User: The target is a DUF866-domain-containing protein from Trebouxiophyceae.

Target sequence: MIVLFIKARLENVAKLSLPEGHTYNLTVKDSTGDDVREGVTVTSSHEEELPGSRGSANFALKWVRDSKHMAYLNVKEITKALKCKGKEKISGSYTADDDGKYVGMVGFECRGLDVTGWQPEDGFIVESTSGARFEDVDLSEKEWMDYDEKLGESVGIYDLEYKLEAVKL

Starting binder sequence: MITVKREGNKYNIKVELKDEEPQVLEIEYGKDVQKSASDIVGLPKEATDRIRALLVVNKEGKLLLFVKYREGDELVSAKLELPQ

Structure prediction before any mutation:
Amino acid sequence: MIVLFIKARLENVAKLSLPEGHTYNLTVKDSTGDDVREGVTVTSSHEEELPGSRGSANFALKWVRDSKHMAYLNVKEITKALKCKGKEKISGSYTADDDGKYVGMVGFECRGLDVTGWQPEDGFIVESTSGARFEDVDLSEKEWMDYDEKLGESVGIYDLEYKLEAVKL
Amino acid sequence: MITVKREGNKYNIKVELKDEEPQVLEIEYGKDVQKSASDIVGLPKEATDRIRALLVVNKEGKLLLFVKYREGDELVSAKLELPQ
């Protein structure tokens, strides 16, 4: 499973999360070749049937027209923290205690392709330290700021970074 | 250090850093800032390398400017009242 890890600087943020069915903008690469496809939009809410199979996938393609098997990807949303010794936290949400550290947010199960890039966009959910909720938060510029009425101060996410790593479960 | 100058309907926001080129952003009242209860002005993508986030809030008739900017490796917050 390939895990998307994020790292950010937090200002007055208790929790940063992704909703169920979030749409990911991914770069995928042929596992056995040099072909790359950028701007691939994937969501757990979309299912494609795999020809010649009883299975389905959230995204599928053929790298070669005459291939008898499709390359495919499934989003694995993380609802409970995963226990991985010697690995960074894989919890599916980014909390105040995580500030400045990498946390695993979502997994991708892949066959015939690898996930090699991610472009953050909108659709994030932020809960401030006062309990205020912000939906559809846009992190495409790797920065976000808003106003918390209860605090009388800004709330924000800054210096967003990511990495994609294979994790054995 | 952040300074703000108002010229008519425009605010010039200047970020002066030690040993670095100053960064300047211009915002215009009526285009970039509205008289709604929640006047929000985003940072233009090409405006500066140092001003990372900017927000204007209308609170009780006062315009409050929040700026997040980079000084070296640090992110620095500033909160100012815009001159009216």
């Amino acid at each position: 499973m390939i895990v998307l890890f994020i790292k950010a600087r937090l200002e007055n943020v208790a929790k940063l999360s992704l909703p169920e069915g979030h749409t990911y903008n991914l770069t995928v690469k042929d596992s056995t070749g040099d072909d790359v496809r950028e701007g691939v939009t994937v969501t757990s809410s979309h299912e494609e049937e795999l020809p010649g199979s009883r299975g389905s996938a959230n995204f599928a393609l053929k790298w070669v027209r005459d291939s008898k098997h499709m390359a495919y990807l499934n989003v694995k949303e993380i609802t409970k923290a995963l226990k991985c010794k010697g690995k960074e936290k894989i919890s599916g949400s980014y909390t105040a205690d995580d500030d400045g550290k990498y946390v695993g947010m979502v997994g991708f199960e892949c066959r015939g392709l690898d996930v090699t890039g991610w472009q953050p966009e909108d659709g994030f959910i932020v809960e401030s330290t006062s309990g205020a909720r912000f939906e559809d938060v846009d992190l495409s510029e790797k920065e976000w700021m808003d106003y918390d009425e209860k605090l009388g101060e800004s709330v924000g996410i800054y210096d967003l970074e990511y990495k994609l790593e294979a994790v054995k479960l | 250090m952040i300074t703000v100058k108002r010229e008519g309907n425009k605010y010039n926001i200047k970020v002066e850093l030690k040993d670095e080129e100053p960064q300047v952003l211009e915002i215009e009242y009526g285009k970039d800032v509205q008289k709604s209860a929640s006047d929000i002005v985003g940072l233009p993508k090409e405006a500066t390398d140092r001003i990372r986030a900017l927000l204007v809030v209308n609170k009780e008739g006062k315009l409050l400017l929040f700026v997040k900017y980079r000084e070296g490796d640090e992110l620095v917050s500033a909160k100012l009242e815009l001159p009216q």

Every structure and outcome here is a computer prediction, not an experimental measurement.

The first variant changes the binder's Ile40 to Phe, Leu54 to Tyr and Val57 to Ala. The old residues respectively graze the target's Asp146, graze its Met145 and rest against its Tyr147. What happens?

Reply: It ranks about the same, so the starting design remains the reference, the best so far. The binder shifts, with Phe40 against the target's Asp146 and Tyr147, Tyr54 against Met145, and Ala57 making no steady contact. Gains and losses may cancel.

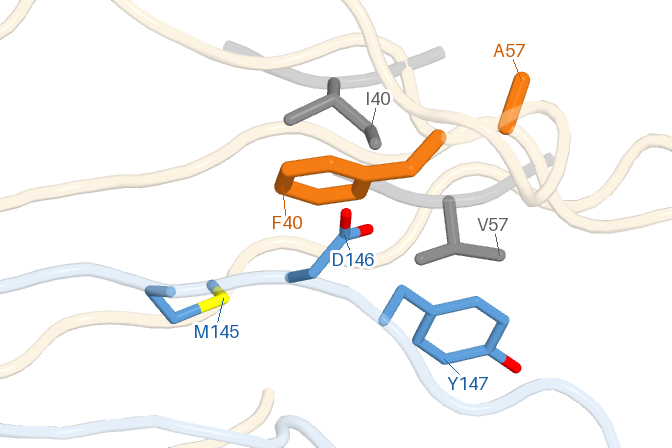
Ile40 to Phe and Val57 to Ala near target Met145, Asp146 and Tyr147, with old side chains gray, new ones orange and target residues blue. Each close-up shows one of several predicted models, with close polar atoms joined by dashes; the text goes by what most predictions agree on, which may be fewer bonds.

User: What about Pro44 to Tyr? The proline has no steady contact with the target.

Reply: This ranks better and becomes the reference. Tyr44 makes no steady contact either, but the binder repositions: Ser36 and Ser38 hydrogen-bond to the target's Asp146 and Tyr147 backbone, respectively. The benefit looks indirect, perhaps because proline, lacking a backbone NH, suits this strand poorly.

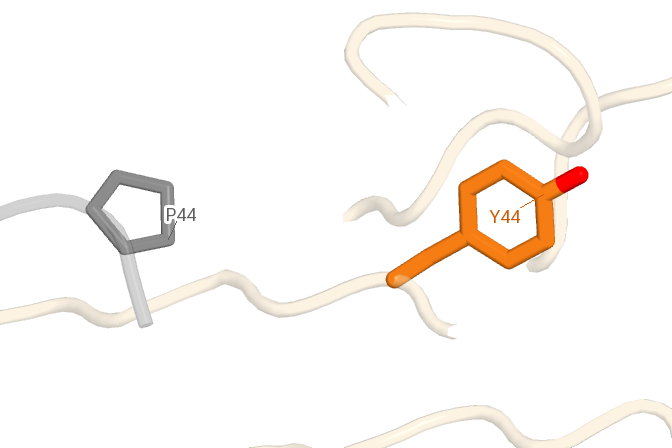
Pro44 to Tyr, with no target residue close enough to draw.

User: Ile40, in a loop, now leans on the target's Tyr147. How does Ile40 to Lys fare?

Reply: The ranking holds level, and the reference stays. Lys40 keeps that contact and hydrogen-bonds to the Tyr147 backbone, but the binder's Ser38 loses its own bond there, suggesting an even trade.

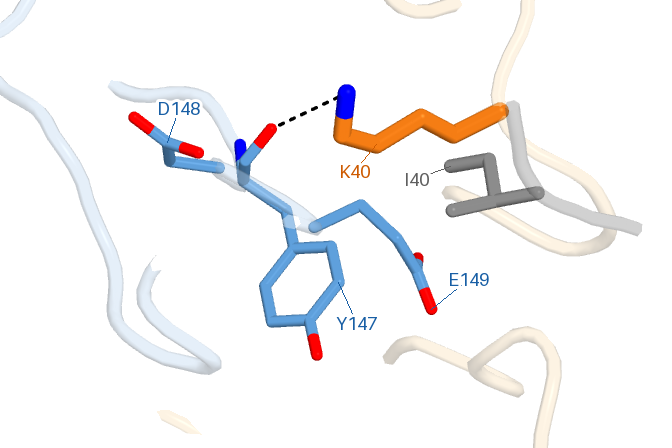
Ile40 to Lys beside target Tyr147, Asp148 and Glu149.

User: And Val57 to Phe? In the reference, the valine has no lasting target contact.

Reply: Predicted affinity is essentially unchanged, so the mutation is dropped. The binder's Asn58 gains contact with the target's Tyr147, but the new ring finds no partner, which may explain the indifference.

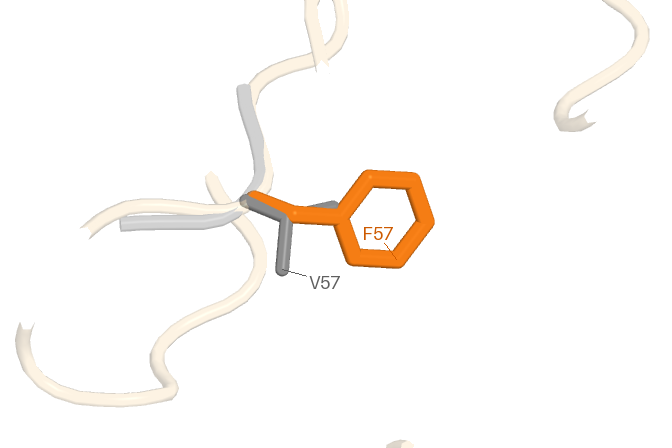
Val57 to Phe, with no target residue within drawing range.

User: Suppose we combine Val33 to Ala, Asp39 to Glu and Ala53 to Asn. Val33 has no steady contact, Asp39 bonds through its backbone to the target's like-charged Glu149, and Ala53 brushes Met145.

Reply: The modelled interface deteriorates sharply. Asn53 hydrogen-bonds to the target's Glu143, but Glu39 loses the backbone bond while staying near Glu149. The binder shifts, bringing its Glu46 close to the target's Glu141 and Glu143, so repulsion may contribute.

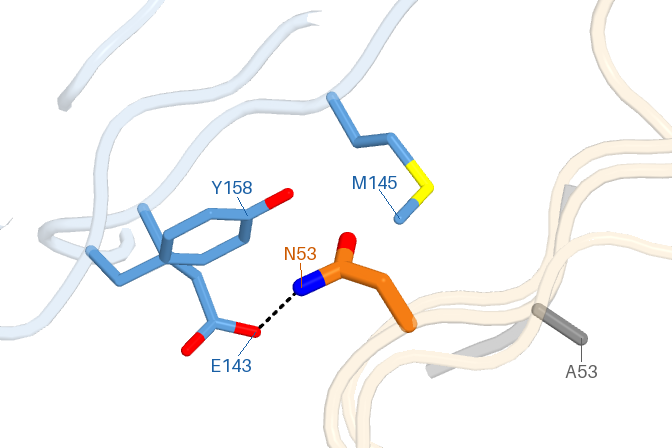
Ala53 to Asn near target Glu143, Met145 and Tyr158.

User: What of Leu43 to Lys with Asp73 to Leu? Leu43 skims the target's Asp146 and Tyr147, and the Asp73 backbone hydrogen-bonds to its Arg9.

Reply: That pair ranks worse. Both new residues make only glancing contact, and the binder moves, losing the Arg9 bond and those from its Ser36 and Ser38. These losses plausibly matter, though either mutation could be responsible.

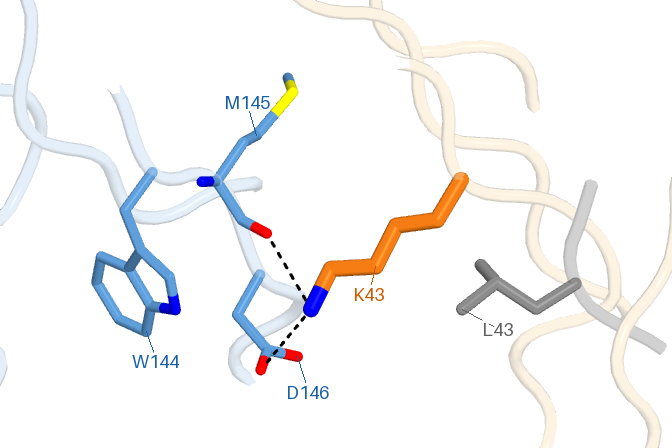
Leu43 to Lys near target Trp144, Met145 and Asp146.

User: Now take Gln34 to Asn, Ile40 to Lys and Glu46 to Lys. Of the old residues, only Ile40 steadily touches the target, at Tyr147.

Reply: The modelled interface improves, and all three carry forward in the new reference. Asn34 and Lys40 make no steady contact, while Lys46 forms a salt bridge with the target's Glu143. The binder's Tyr44 also bonds to Glu143, and its Lys35 pairs with Glu141. Swapping negative for positive charge beside this acidic loop is a likely help, although no variant isolates it.

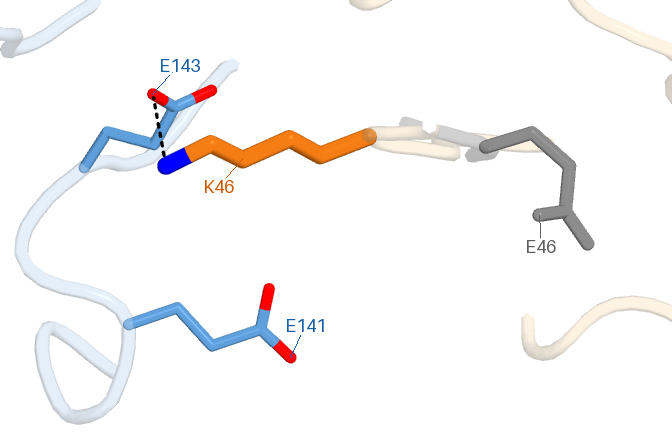
Glu46 to Lys beside target Glu141 and Glu143.

User: How about Lys40 to Pro, Tyr44 to Asp and Leu54 to Ile? Lys40 has no steady partner, Tyr44 engages the target's Glu143 and Met145, and Leu54 lies across Met145, Asp146 and Tyr147.

Reply: This is expected to reduce affinity greatly. Pro40 reaches the target's Tyr147, but Asp44 loses the tyrosine's contacts and Ile54 only grazes Met145 as the binder shifts. Weaker packing around the methionine and added negative charge may both hurt.

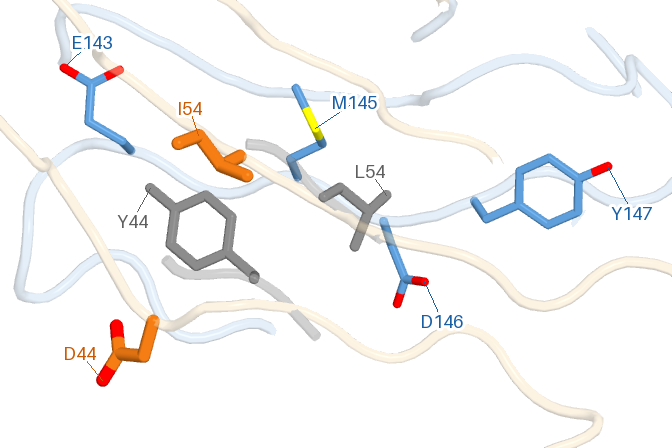
Leu54 to Ile and Tyr44 to Asp near target Glu143, Met145, Asp146 and Tyr147.

User: Consider Lys46 to Ser, Arg70 to Tyr and Val76 to Lys. Lys46 and Arg70 form salt bridges with the target's Glu143 and Asp159, respectively, while Val76 has no steady contact.

Reply: The ranking hardly moves, and the reference stands. Ser46 lets go, but the binder's Lys45 takes over, pairing with the target's Glu141 and Glu143. Tyr70 hydrogen-bonds to Asp159, and Lys76 finds no partner. The acidic loop may accept positive charge from more than one position.

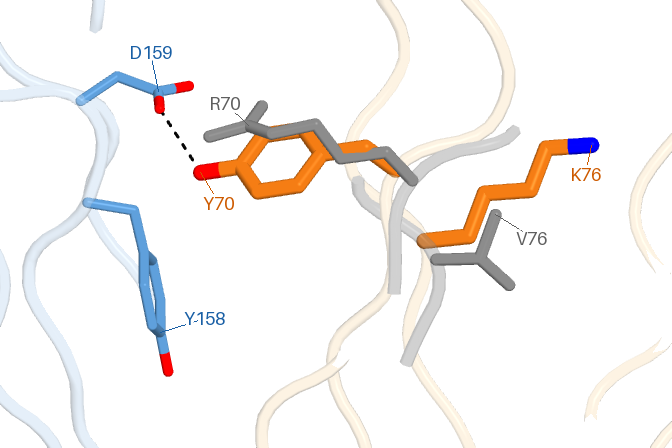
Arg70 to Tyr and Val76 to Lys, with target Tyr158 and Asp159.

User: And Lys46 to Leu with Arg52 to Trp? Both old residues pair with the target's Glu143.

Reply: Predicted affinity falls. Leu46 makes no steady contact, and Trp52 lies against the target's Glu143 and Tyr158 in a shifted pose. The binder's Lys45 steps in again, but perhaps cannot make up for two lost positive charges.

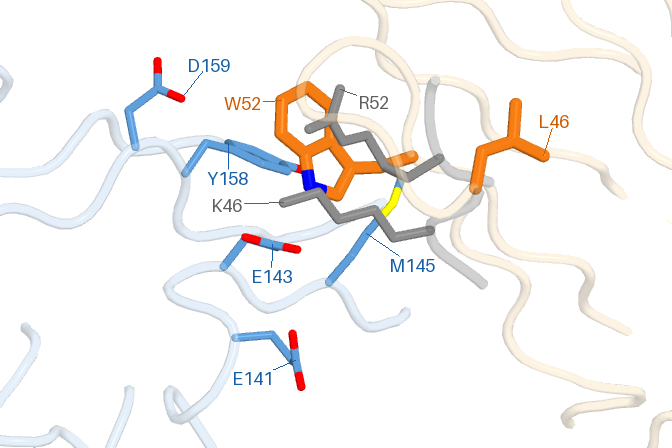
Arg52 to Trp and Lys46 to Leu near target Glu141, Glu143 and Tyr158.

User: What about Phe66 to Leu and Leu75 to Ile? Phe66 sits against the target's Tyr147, Glu153 and Ser154, and Leu75 against its Tyr158.

Reply: The variant ranks far worse. Both replacements keep those partners, and Ile75 adds the target's Arg9, so the contacts do not readily explain the drop. Side-chain shape may matter here as well as hydrophobicity.

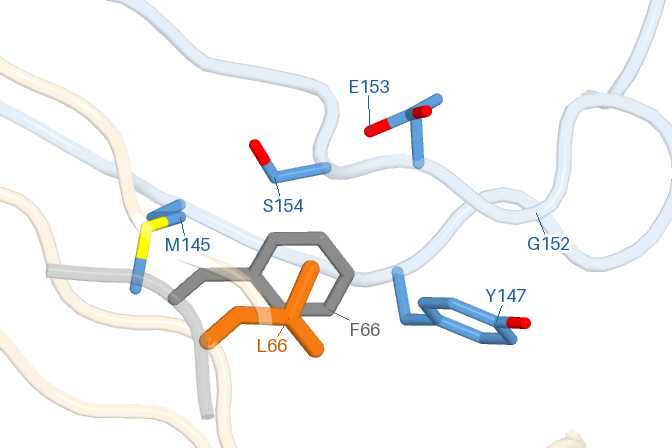
Phe66 to Leu near target Tyr147, Glu153 and Ser154.

User: Next are Ala53 to Ser, Glu60 to Arg and Lys68 to Glu. Ala53 and Glu60 lightly touch the target's Met145 and Glu149, respectively, and Lys68 pairs with Glu11 while lying along Tyr158.

Reply: The modelled interface deteriorates badly. The binder cannot be placed reliably, so no new contacts can be trusted. Turning the salt bridge with the target's Glu11 into a repulsion is a plausible cause, though not an isolated one.

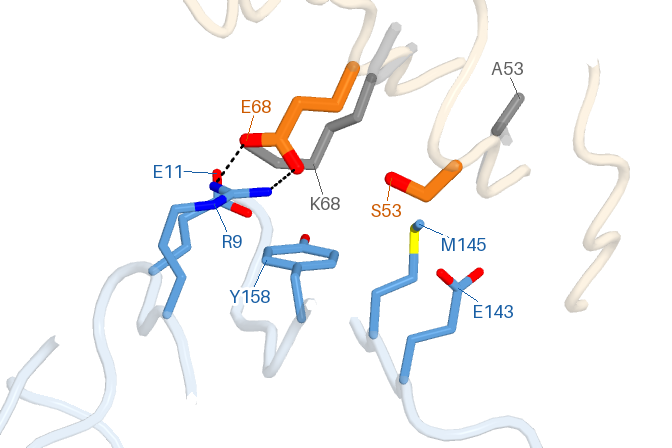
Lys68 to Glu and Ala53 to Ser, with target Glu11, Met145 and Tyr158.

User: How do Leu54 to Asn, Phe66 to Leu and Leu75 to Asp fare? The old residues cover the target's Met145 to Tyr147; Tyr147, Glu153 and Ser154; and Tyr158, respectively.

Reply: A large loss of affinity is predicted. The binder shifts, with Asn54 bonding to the target's Met145 backbone, Asp75 pairing with Arg9, and Leu66 retaining only Tyr147. The new polar bonds apparently cannot replace the hydrophobic packing.

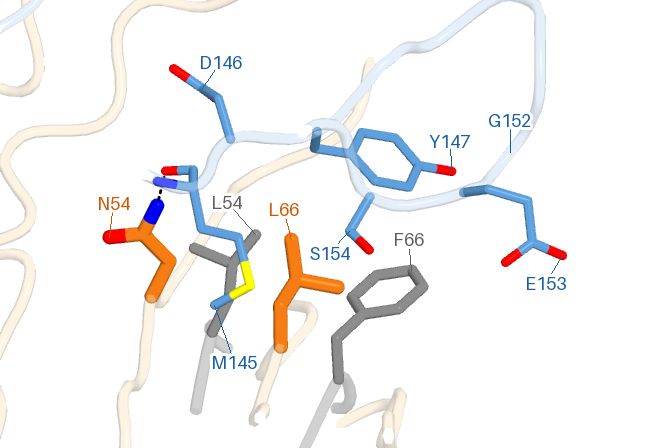
Phe66 to Leu and Leu54 to Asn near target Met145, Tyr147 and Glu153.

User: What about Ala37 to Glu, Lys68 to His and Arg70 to Tyr? The Ala37 backbone bonds to the target's Asp146, while Lys68 and Arg70 pair with its Glu11 and Asp159.

Reply: It ranks worse. Glu37 loses contact, and His68 and Tyr70 hydrogen-bond to the target's Ser154 and Asp159, giving up both salt bridges. Tyr70 was tolerated in an earlier combination, so suspicion leans toward the other two mutations.

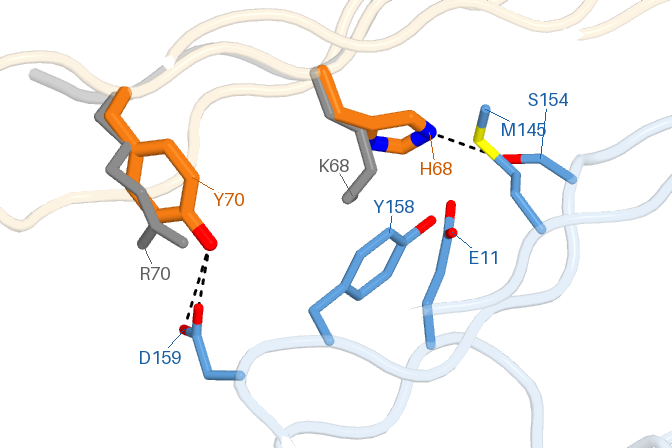
Lys68 to His and Arg70 to Tyr near target Glu11, Ser154 and Asp159.

User: Take Ala37 to Met, Leu64 to Met and Leu75 to Tyr. The old residues contact the target's Asp146, Tyr147 and Tyr158, respectively.

Reply: The ranking drops steeply. Met37 touches the target's Asp146 without the backbone bond, Met64 leaves Tyr147, and Tyr75 keeps Tyr158 while bonding to Asp159. Uncovering part of Tyr147 or crowding position 75 could be the cost.

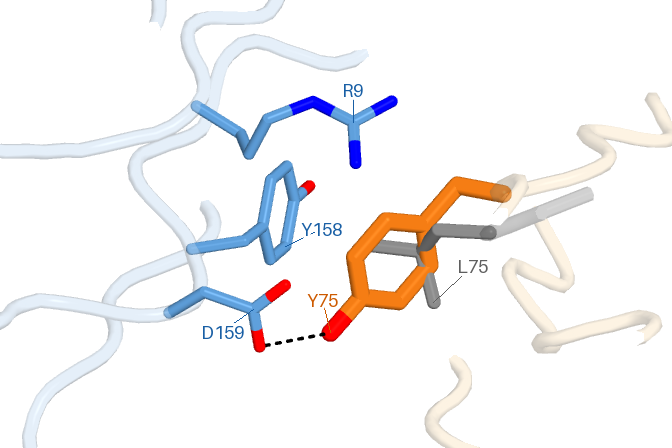
Leu75 to Tyr near target Arg9, Tyr158 and Asp159.

User: And Ala53 to Lys, Glu74 to Ser and Leu75 to Thr? Ala53 and Glu74 skim the target's Met145 and Arg9, and Leu75 rests on Tyr158.

Reply: This is expected to reduce affinity substantially. Lys53 pairs with the target's Glu141 and Glu143, but the binder shifts, Ser74 makes no steady contact and Thr75 loses Tyr158. Extra salt bridges seem not to compensate for the disturbed fit.

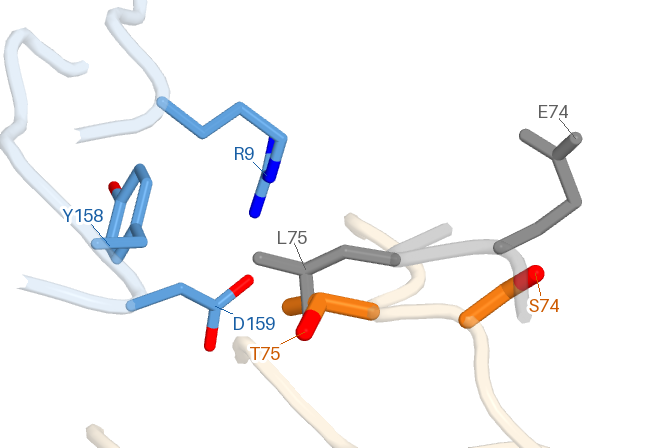
Leu75 to Thr and Glu74 to Ser near target Arg9, Tyr158 and Asp159.

User: What about Leu43 to Ala with Asn58 to Asp? Leu43 now has no steady target contact, and Asn58 lies against the target's Tyr147.

Reply: The pair is expected to enhance affinity and becomes the reference. Ala43 makes no steady contact and Asp58 only brushes the target's Tyr147, while the binder's Lys40 settles against that ring. Other contacts are lost, so the reason for the gain is unclear.

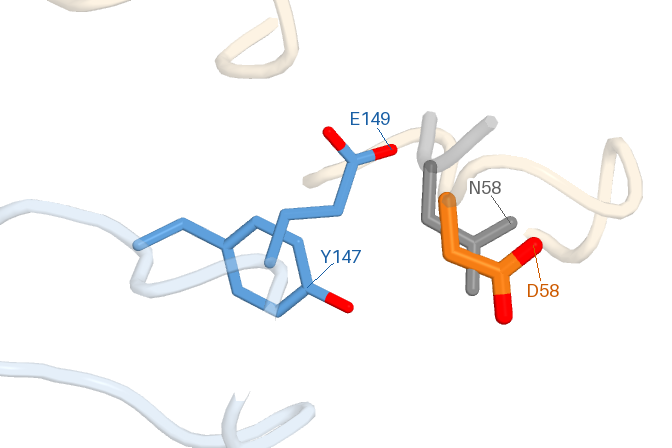
Asn58 to Asp near target Tyr147 and Glu149.

User: Which design is best overall?

Reply: That one, which ranks far better than the start and has a confidently predicted interface. It carries Gln34 to Asn, Ile40 to Lys, Leu43 to Ala, Pro44 to Tyr, Glu46 to Lys and Asn58 to Asp.

Final sequence: MITVKREGNKYNIKVELKDEEPQVLEIEYGKDVNKSASDKVGAYKKATDRIRALLVVDKEGKLLLFVKYREGDELVSAKLELPQ

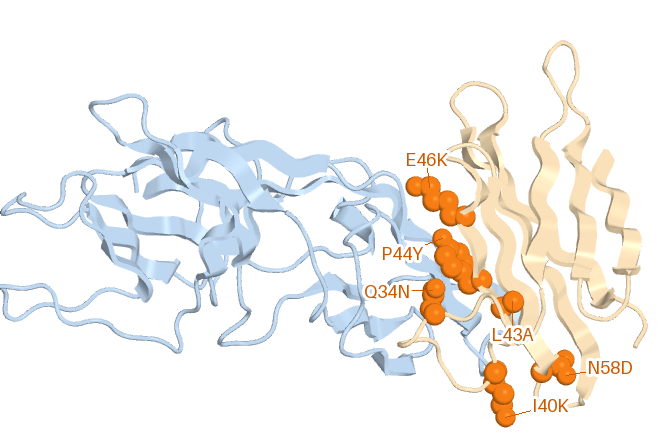
The final complex, with the target pale blue, the binder pale orange and side chains that differ from the start as orange spheres.

User: What does this target want from a binder?

Reply: The predictions favor hydrophobic cover for the target's Met145, Tyr147 and Tyr158, supplied by the binder's Tyr44, Leu54, Val56, Leu64, Phe66 and Leu75. Around that, they favor positive side chains facing the target's acids: Lys46 and Arg52 at Glu143, Lys40 at Glu149, Lys68 at Glu11, Lys79 at Glu153, and Arg70 at Asp159, where tyrosine may also serve.

They disfavor proline at binder position 44, acids facing the target's acidic patches, and trading packing for isolated polar bonds. Every variant replacing the binder's Ala53, Phe66 or Leu75 ranks far worse, though always alongside other mutations, so the cautious choice is to keep all three.